User: A lone tryptophan sits on a strand at this site, in an HTH asnC-type domain-containing protein from the Terrabacteria group. What surrounds it?

Target: MDELDHAILEVLQTDARLPNRAIASKVGSSEPTVRRRIERLVEDGLIKIVAVASPYALGYQVVAIIGMQIDRAYQRQIEQALCNLPNVHFVGLTLGSYDVVLEAWLRSTDELLDLLADHIAPLPGVQRVEPWQVLKLSKYNYDWGNQPSISNSHH

Starting minibinder: PFFGGPPTPEQQELADRLIRKMRERLQEMERALAAAPNGPDAEAIRQFHARLKIVYDDPRRNYGQ

Co-folded model of the target and the binder:
Amino acid sequence: MDELDHAILEVLQTDARLPNRAIASKVGSSEPTVRRRIERLVEDGLIKIVAVASPYALGYQVVAIIGMQIDRAYQRQIEQALCNLPNVHFVGLTLGSYDVVLEAWLRSTDELLDLLADHIAPLPGVQRVEPWQVLKLSKYNYDWGNQPSISNSHH
Amino acid sequence: PFFGGPPTPEQQELADRLIRKMRERLQEMERALAAAPNGPDAEAIRQFHARLKIVYDDPRRNYGQ
């Protein structure tokens, strides 16, 4: 990412709904240039422009954080399986007491328990599964769920 | 399951329900194997049972000190 890309990102963080013409005026560039830079940033996975809705607003009654301990020899297989689960919205590989932390949205506690017992715990290499039901979402935005991976592509 | 101290009653209840759900699944698979030990699904069921049993038997669970 160069200086123009950083300037565009700063404007988008203020208001992502600004038309490309307005962004171009603010960063001292042309509208076609800004459009191509934003498209590349999205295509390269450096940014994502989305609406963020509360899981509760979408009808999910249960938000769970799940910690896992795994045999690291199965790490890639487990990661792929978890990423394919439609009700799993975050999968992170971690250092510390857990090897994997994930977030899931469920319509009920029974659905959470079915997910854990039927689809997560029986994966090859899983050793421990520990659910934490979120009692209250006091803050929900991309600050914590947007942590850069080690494989950041701009380097 | 005790990040940052002893579990709340709600955390303990969730953990207990998970343990009961896993036990129910293990028992269902055991009954299915007893009914059809050489059925077309028997090997898949044995593998699922073995994997779930590893998590169910985890000695690091607080109740199983």

Expert: The target's Trp132 ends a stretch that runs from a helix bearing leucines and aspartates, through a loop containing Pro122, into the strand. The binder faces it with two helices and an N-terminal loop. All structures here, and all verdicts on whether an edit helps, harms or preserves binding, are computed rather than measured.

User: What does F2L+R17L do to the binder?

Expert: It underperforms badly in silico, with no reliable docking. Binder Phe2 only grazes target Trp132, but Arg17, in helix 1, lies against the target's Thr109 and Leu113 and pairs with Asp110. Leucine cannot form that salt bridge, though either edit could be responsible.

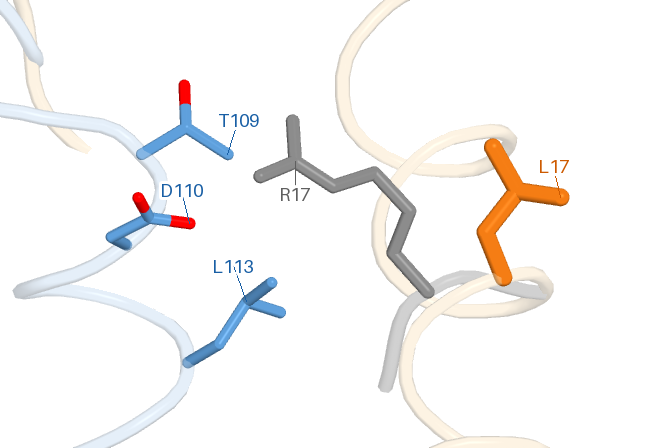
R17L overlaid on the parent pose near Thr109, Asp110 and Leu113, with the old side chain gray, the new orange and target residues blue, as in all close-ups. Each close-up shows one of several predicted models, with close polar atoms joined by dashes; the discussion ignores those that don't recur across predictions.

User: And F3L+K21Y?

Expert: Predicted affinity decreases sharply, and the binder's placement becomes uncertain. Its loop residue Phe3 normally rests on the target's Tyr98 and Trp132, while Lys21 in helix 1 touches target Leu113 and pairs with Asp114. The edits remove an aromatic ring from the first contact and a positive charge from the second.

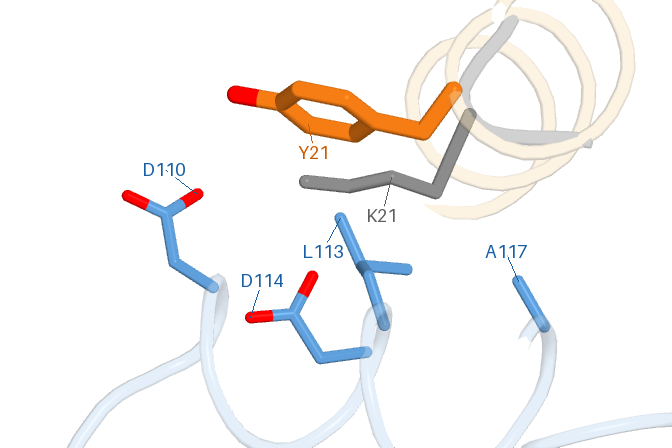
K21Y superimposed on the parent pose, beside target Asp110, Leu113, Asp114 and Ala117.

User: How does F3W+L14R fare?

Expert: It comes out far behind in the prediction, without a dependable pose. Tryptophan keeps binder position 3 aromatic but enlarges it. Leu14, in helix 1, sits on the target's Leu112 and Pro131, a nonpolar patch that probably accommodates arginine's charge poorly.

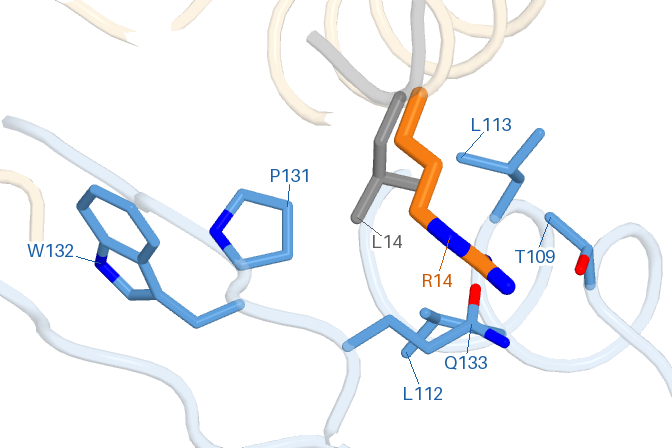
L14R placed on the parent pose, with target Leu112, Pro131 and Trp132.

User: What about Q11V+V55T?

Expert: The pair is predicted to be very damaging, leaving no convincing complex. Binder Gln11 in helix 1 leans on target Trp132, which a shorter valine may not reach. Val55 in helix 2 nestles against the target's Ala121, Val126 and Gln127. Threonine has a similar shape but brings a hydroxyl into largely nonpolar surroundings.

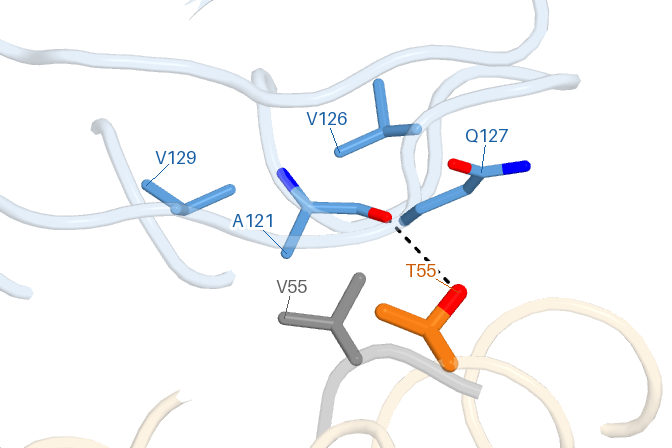
V55T among target Ala121, Val126, Gln127 and Val129.

User: Where does L52A+R60L land?

Expert: It ranks far worse, and its binding mode is unresolved. Both positions belong to helix 2, where Leu52 covers target Pro122 and Arg60 hydrogen-bonds to target Gln69 and makes a backbone hydrogen bond with Arg128. Alanine offers less surface, and leucine's side chain cannot hydrogen-bond, so both losses may count.

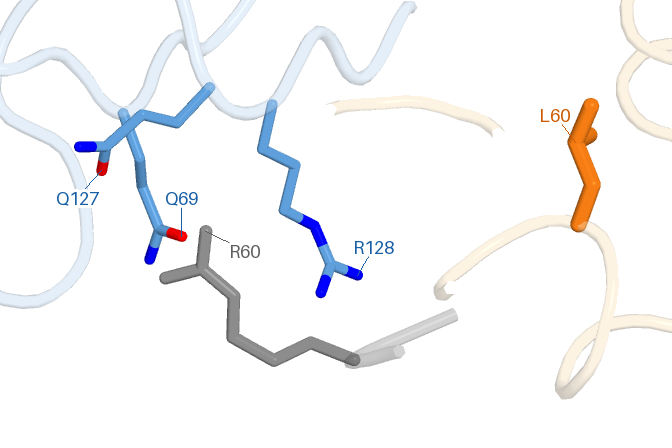
R60L drawn on the parent pose, near target Gln69, Gln127 and Arg128.

User: What happens with R20P+K21R?

Expert: This variant underperforms in silico. Like the lysine before it, binder Arg21 contacts the target's Leu113 and Asp114, and it adds a salt bridge to Asp110 and a hydrogen bond to that residue's backbone. Binder Leu14 also gains target Trp132. These additions do not explain the decline. Position 20 has no lasting target contact, but proline there may distort helix 1.

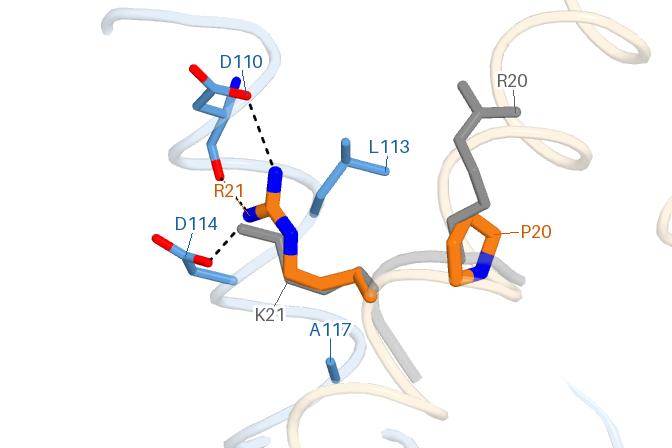
R20P+K21R, with target Asp110, Leu113, Asp114 and Ala117.

User: How about R17Q+R51L?

Expert: Predicted affinity decreases steeply, and no trustworthy pose emerges. Glutamine lacks the charge that pairs binder Arg17 with target Asp110. In helix 2, Arg51 lies across the target's Pro122 and Pro124. Leucine might seem suited to prolines, but it is shorter and offers nothing to their backbone carbonyls.

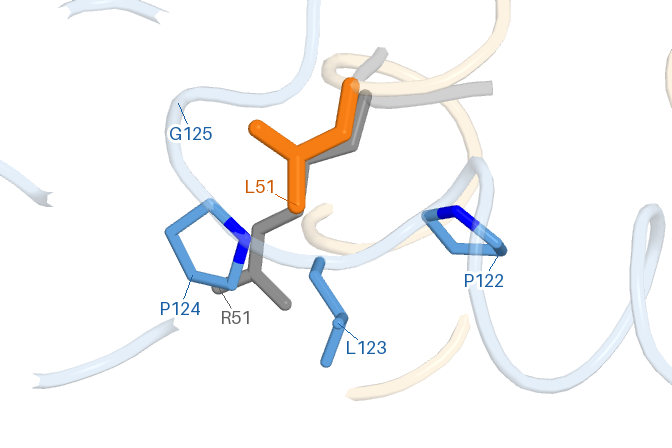
R51L overlaid on the parent pose, beside target Pro122, Leu123 and Pro124.

User: What is the prediction for R25P+D58P?

Expert: It comes out far behind, with the docking left in doubt. Binder Arg25 bridges the target's Asp114 and Asp118, and binder Asp58 pairs with target Arg128. The edits erase those salt bridges and put a proline, which lacks the backbone hydrogen a helix normally uses, into each helix.

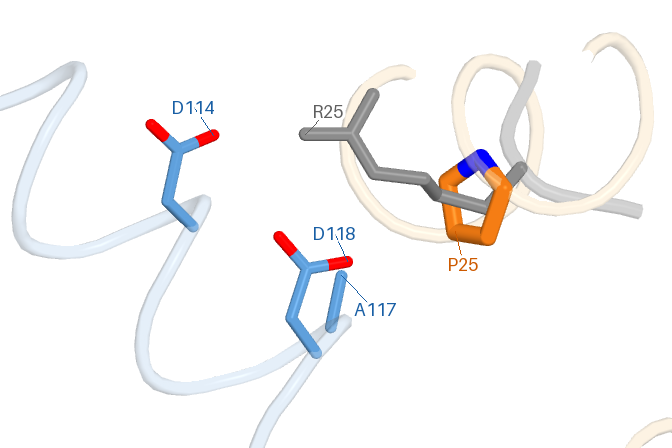
R25P set on the parent pose, facing target Asp114, Ala117 and Asp118.

User: And P1G+D58S?

Expert: These edits are predicted to be tolerated, ranking about level, and the parent sequence stays unchanged. Binder Ser58 gives up the salt bridge to target Arg128 and hydrogen-bonds to the backbone of Gln127 instead, so that charge pair seems dispensable here. Position 1 still only brushes the target. Elsewhere, binder Phe2 gains target Ile65 and Val101 and Leu14 gains Trp132, while Phe3 loses Tyr98 and Arg60 loses Gln69.

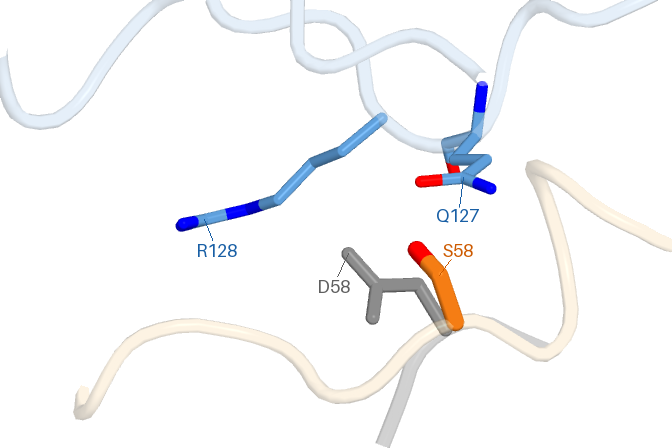
D58S beside target Gln127 and Arg128.

User: What does F2L+R51P give?

Expert: It ranks much worse, with no credible placement. Binder Phe2 has little contact to lose, although its role is not isolated. Proline at 51 removes the long side chain lying over target Pro122 and Pro124 and could also kink helix 2.

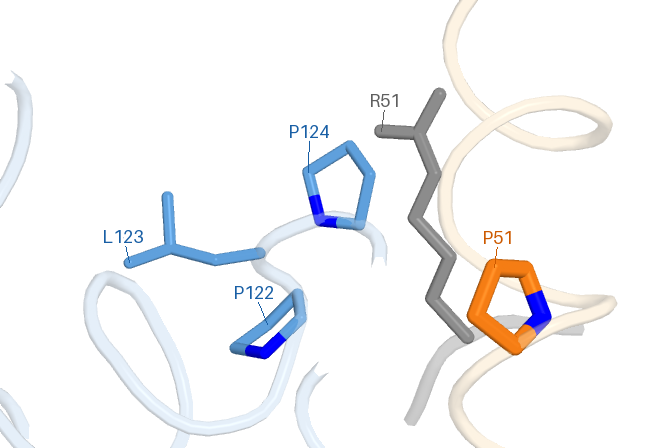
R51P superimposed on the parent pose, near target Pro122, Leu123 and Pro124.

User: How does R51L+V55Y compare?

Expert: The combination is predicted to be severely damaging, and the complex is poorly defined. Leucine again replaces the binder arginine over the target's proline loop. Tyrosine is much larger than binder Val55 and may not fit against target Ala121, Val126 and Gln127.

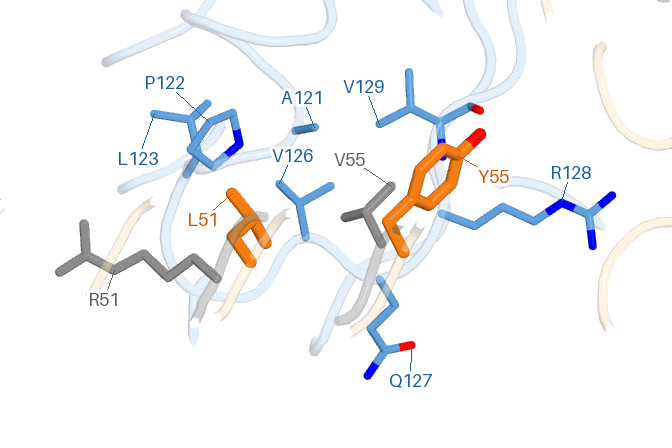
R51L+V55Y placed on the parent pose, with target Ala121, Pro122, Val126 and Gln127.

User: What about R51N+P59N?

Expert: This variant outperforms in silico and becomes the parent sequence. Binder Asn51 gives up target Pro124 but still touches Pro122, and now hydrogen-bonds to its backbone. Asn59, replacing a helix 2 proline with no stable contact, bonds to the backbone of target Val129. Both amides plausibly satisfy exposed main-chain groups, though their contributions cannot be separated. The gain comes despite binder Phe3, Gln11 and Leu14 losing target Tyr98, Trp132 and Leu112, respectively.

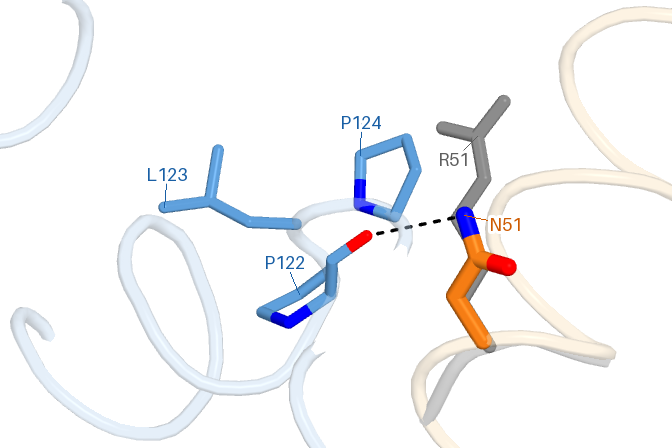
R51N beside target Pro122, Leu123 and Pro124.

User: On that parent sequence, what does I54T+D58Y do?

Expert: Predicted affinity decreases greatly. Binder position 54, in helix 2, only skims target Val126 and Gln127 with either residue. Tyr58 still lies against target Arg128 but loses the salt bridge, and binder Tyr63 gains contacts with that arginine. Since serine at 58 also lacks the bridge, tyrosine's bulk or threonine's weaker helix preference may matter more. The contacts do not settle it.

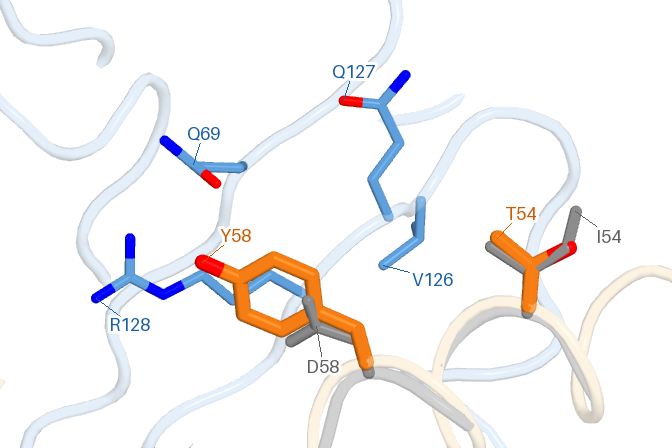
I54T+D58Y, with target Gln69, Val126, Gln127 and Arg128.

User: And F2E+R25K?

Expert: It comes out behind in the prediction. In this parent sequence, binder Phe2 rests on the target's Tyr98 and Trp132 and makes a backbone hydrogen bond with Glu130, whereas glutamate merely grazes Ser97. Binder Lys25 keeps the salt bridge to target Asp118 but not Asp114, perhaps because lysine spans two carboxylates less easily than arginine. A few contacts shift elsewhere, but both edited positions lose partners.

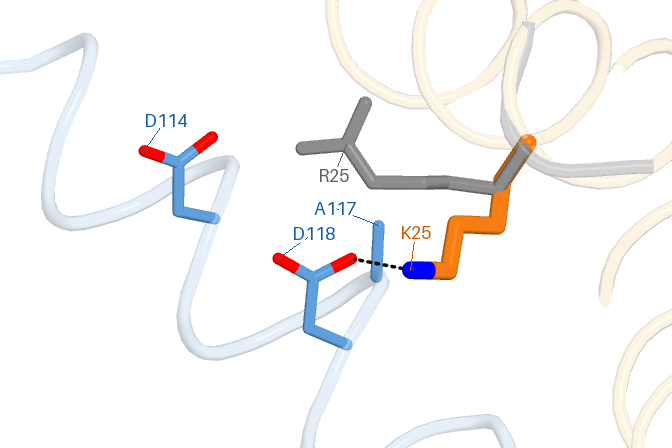
R25K facing target Asp114, Ala117 and Asp118.

User: How does L52F+Y63H perform?

Expert: It underperforms heavily in silico and yields no reliable pose. Binder Leu52 fits against target Ala121 and Pro122, where a rigid ring may be too large. Tyr63, late in helix 2, touches and hydrogen-bonds to target Glu130, which the shorter histidine may not reach.

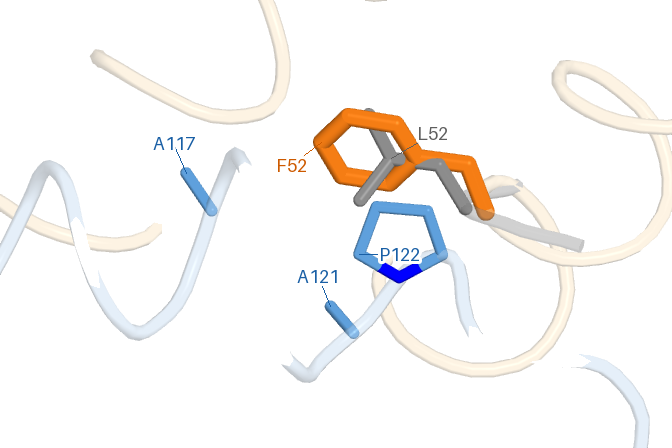
L52F overlaid on the parent pose, near target Ala117, Ala121 and Pro122.

User: What about L52F+V55A?

Expert: This ranks far worse too, with an uncertain binding mode. Binder Val55 now contacts the target's Ala121, Val126, Gln127 and Val129, and alanine would probably leave that space underfilled. Phenylalanine at 52 is shared with the previous variant, which makes it suspect without isolating its effect.

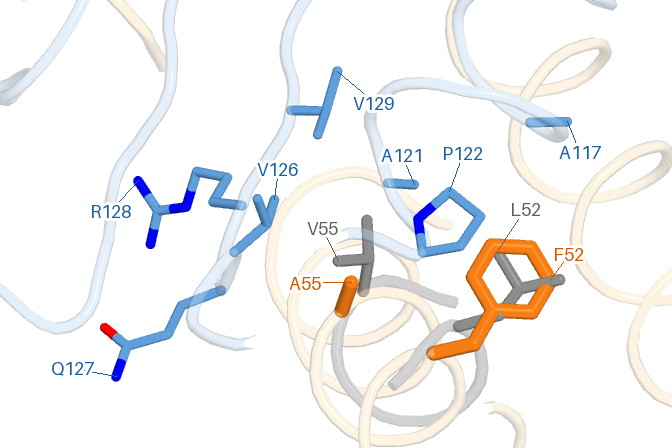
L52F+V55A drawn on the parent pose, with target Ala121, Pro122, Val126 and Val129.

User: And L52Y+I54L?

Expert: The pair is predicted to be strongly damaging. Binder Tyr52 keeps target Pro122 and hydrogen-bonds to the backbone of Ala117, but loses Ala121, while Leu54 stays peripheral. Despite some gains elsewhere, binder Met22 loses target Ala117 and Arg25 loses its bridge to Asp114. The ring may be nudging that part of helix 1 away.

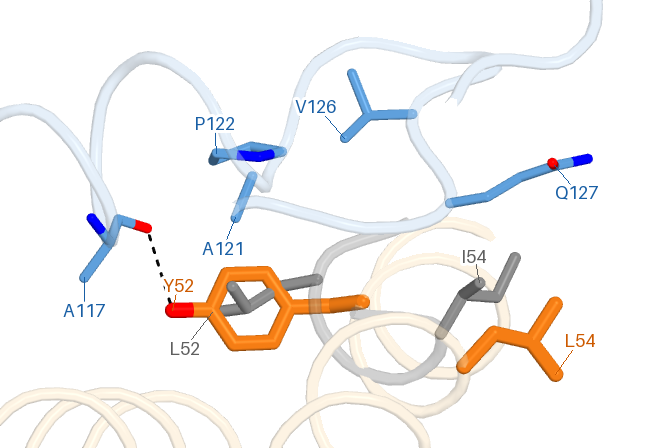
L52Y+I54L, with target Ala117, Ala121, Pro122, Val126 and Gln127.

User: What does R17K+K21R do?

Expert: Predicted affinity increases, and this becomes the parent sequence. Binder Lys17 keeps target Leu113 but releases Thr109 and Asp110. Arg21 takes over Asp110, through a salt bridge and a hydrogen bond to its backbone, while retaining Asp114, Leu113 and Ala117. One arginine thus serves two aspartates. This supports the suspicion that proline is the liability in R20P+K21R, although neither edit here is tested alone.

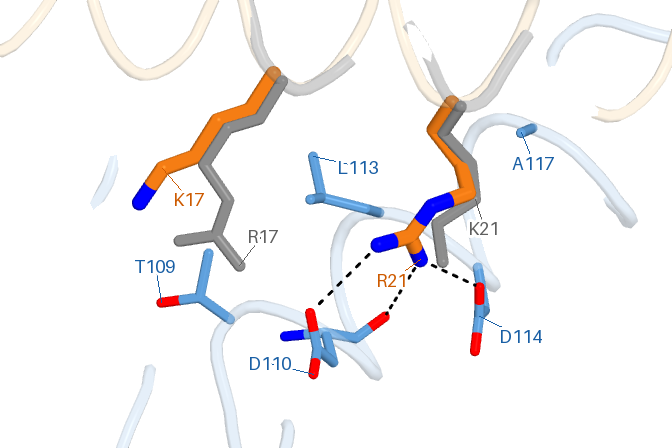
R17K+K21R beside target Thr109, Asp110, Leu113, Asp114 and Ala117.

User: Which design is best overall?

Expert: The one carrying R17K+K21R+R51N+P59N, which ranks far better than the start and has a confidently predicted interface.

Final minibinder: PFFGGPPTPEQQELADKLIRRMRERLQEMERALAAAPNGPDAEAIRQFHANLKIVYDDNRRNYGQ

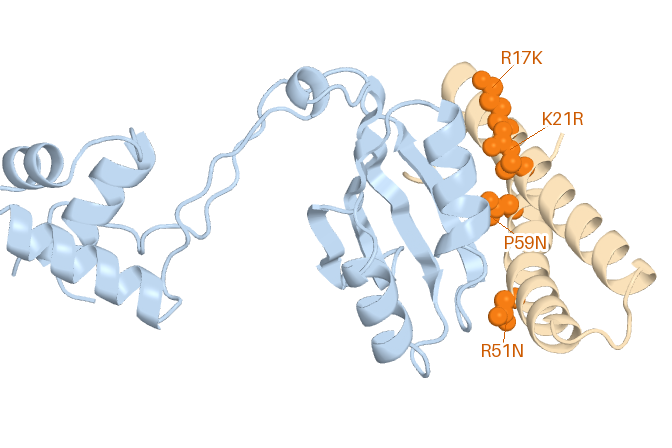
The final complex, with the target pale blue, the binder pale orange and side chains that differ from the start as orange spheres.

User: What does this target want from a binder?

Expert: Along helix 1, the predictions favor arginines at 21 and 25 facing the target's Asp110, Asp114 and Asp118, with lysine acceptable at 17. Beside them, nonpolar Leu14, Leu18 and Met22 cover the target's Pro131, Leu113, Leu116 and Ala117. In the binder's loop, aromatic Phe2 meets target Tyr98 and Trp132.

Along helix 2, they favor Phe48 on target Pro122, and moderately sized aliphatic residues, Leu52 and Val55, around target Ala121. Asparagines at 51 and 59 bond to the backbone of target Pro122 and Val129, and Tyr63 bonds to Glu130. Position 58 appears to accept aspartate or serine.

The predictions disfavor variants with new helix prolines, rings or alanine at 52 or 55, charge at 2 or 14, or uncharged residues facing the aspartates. Because every edit comes paired with another, these single-position preferences remain inferences.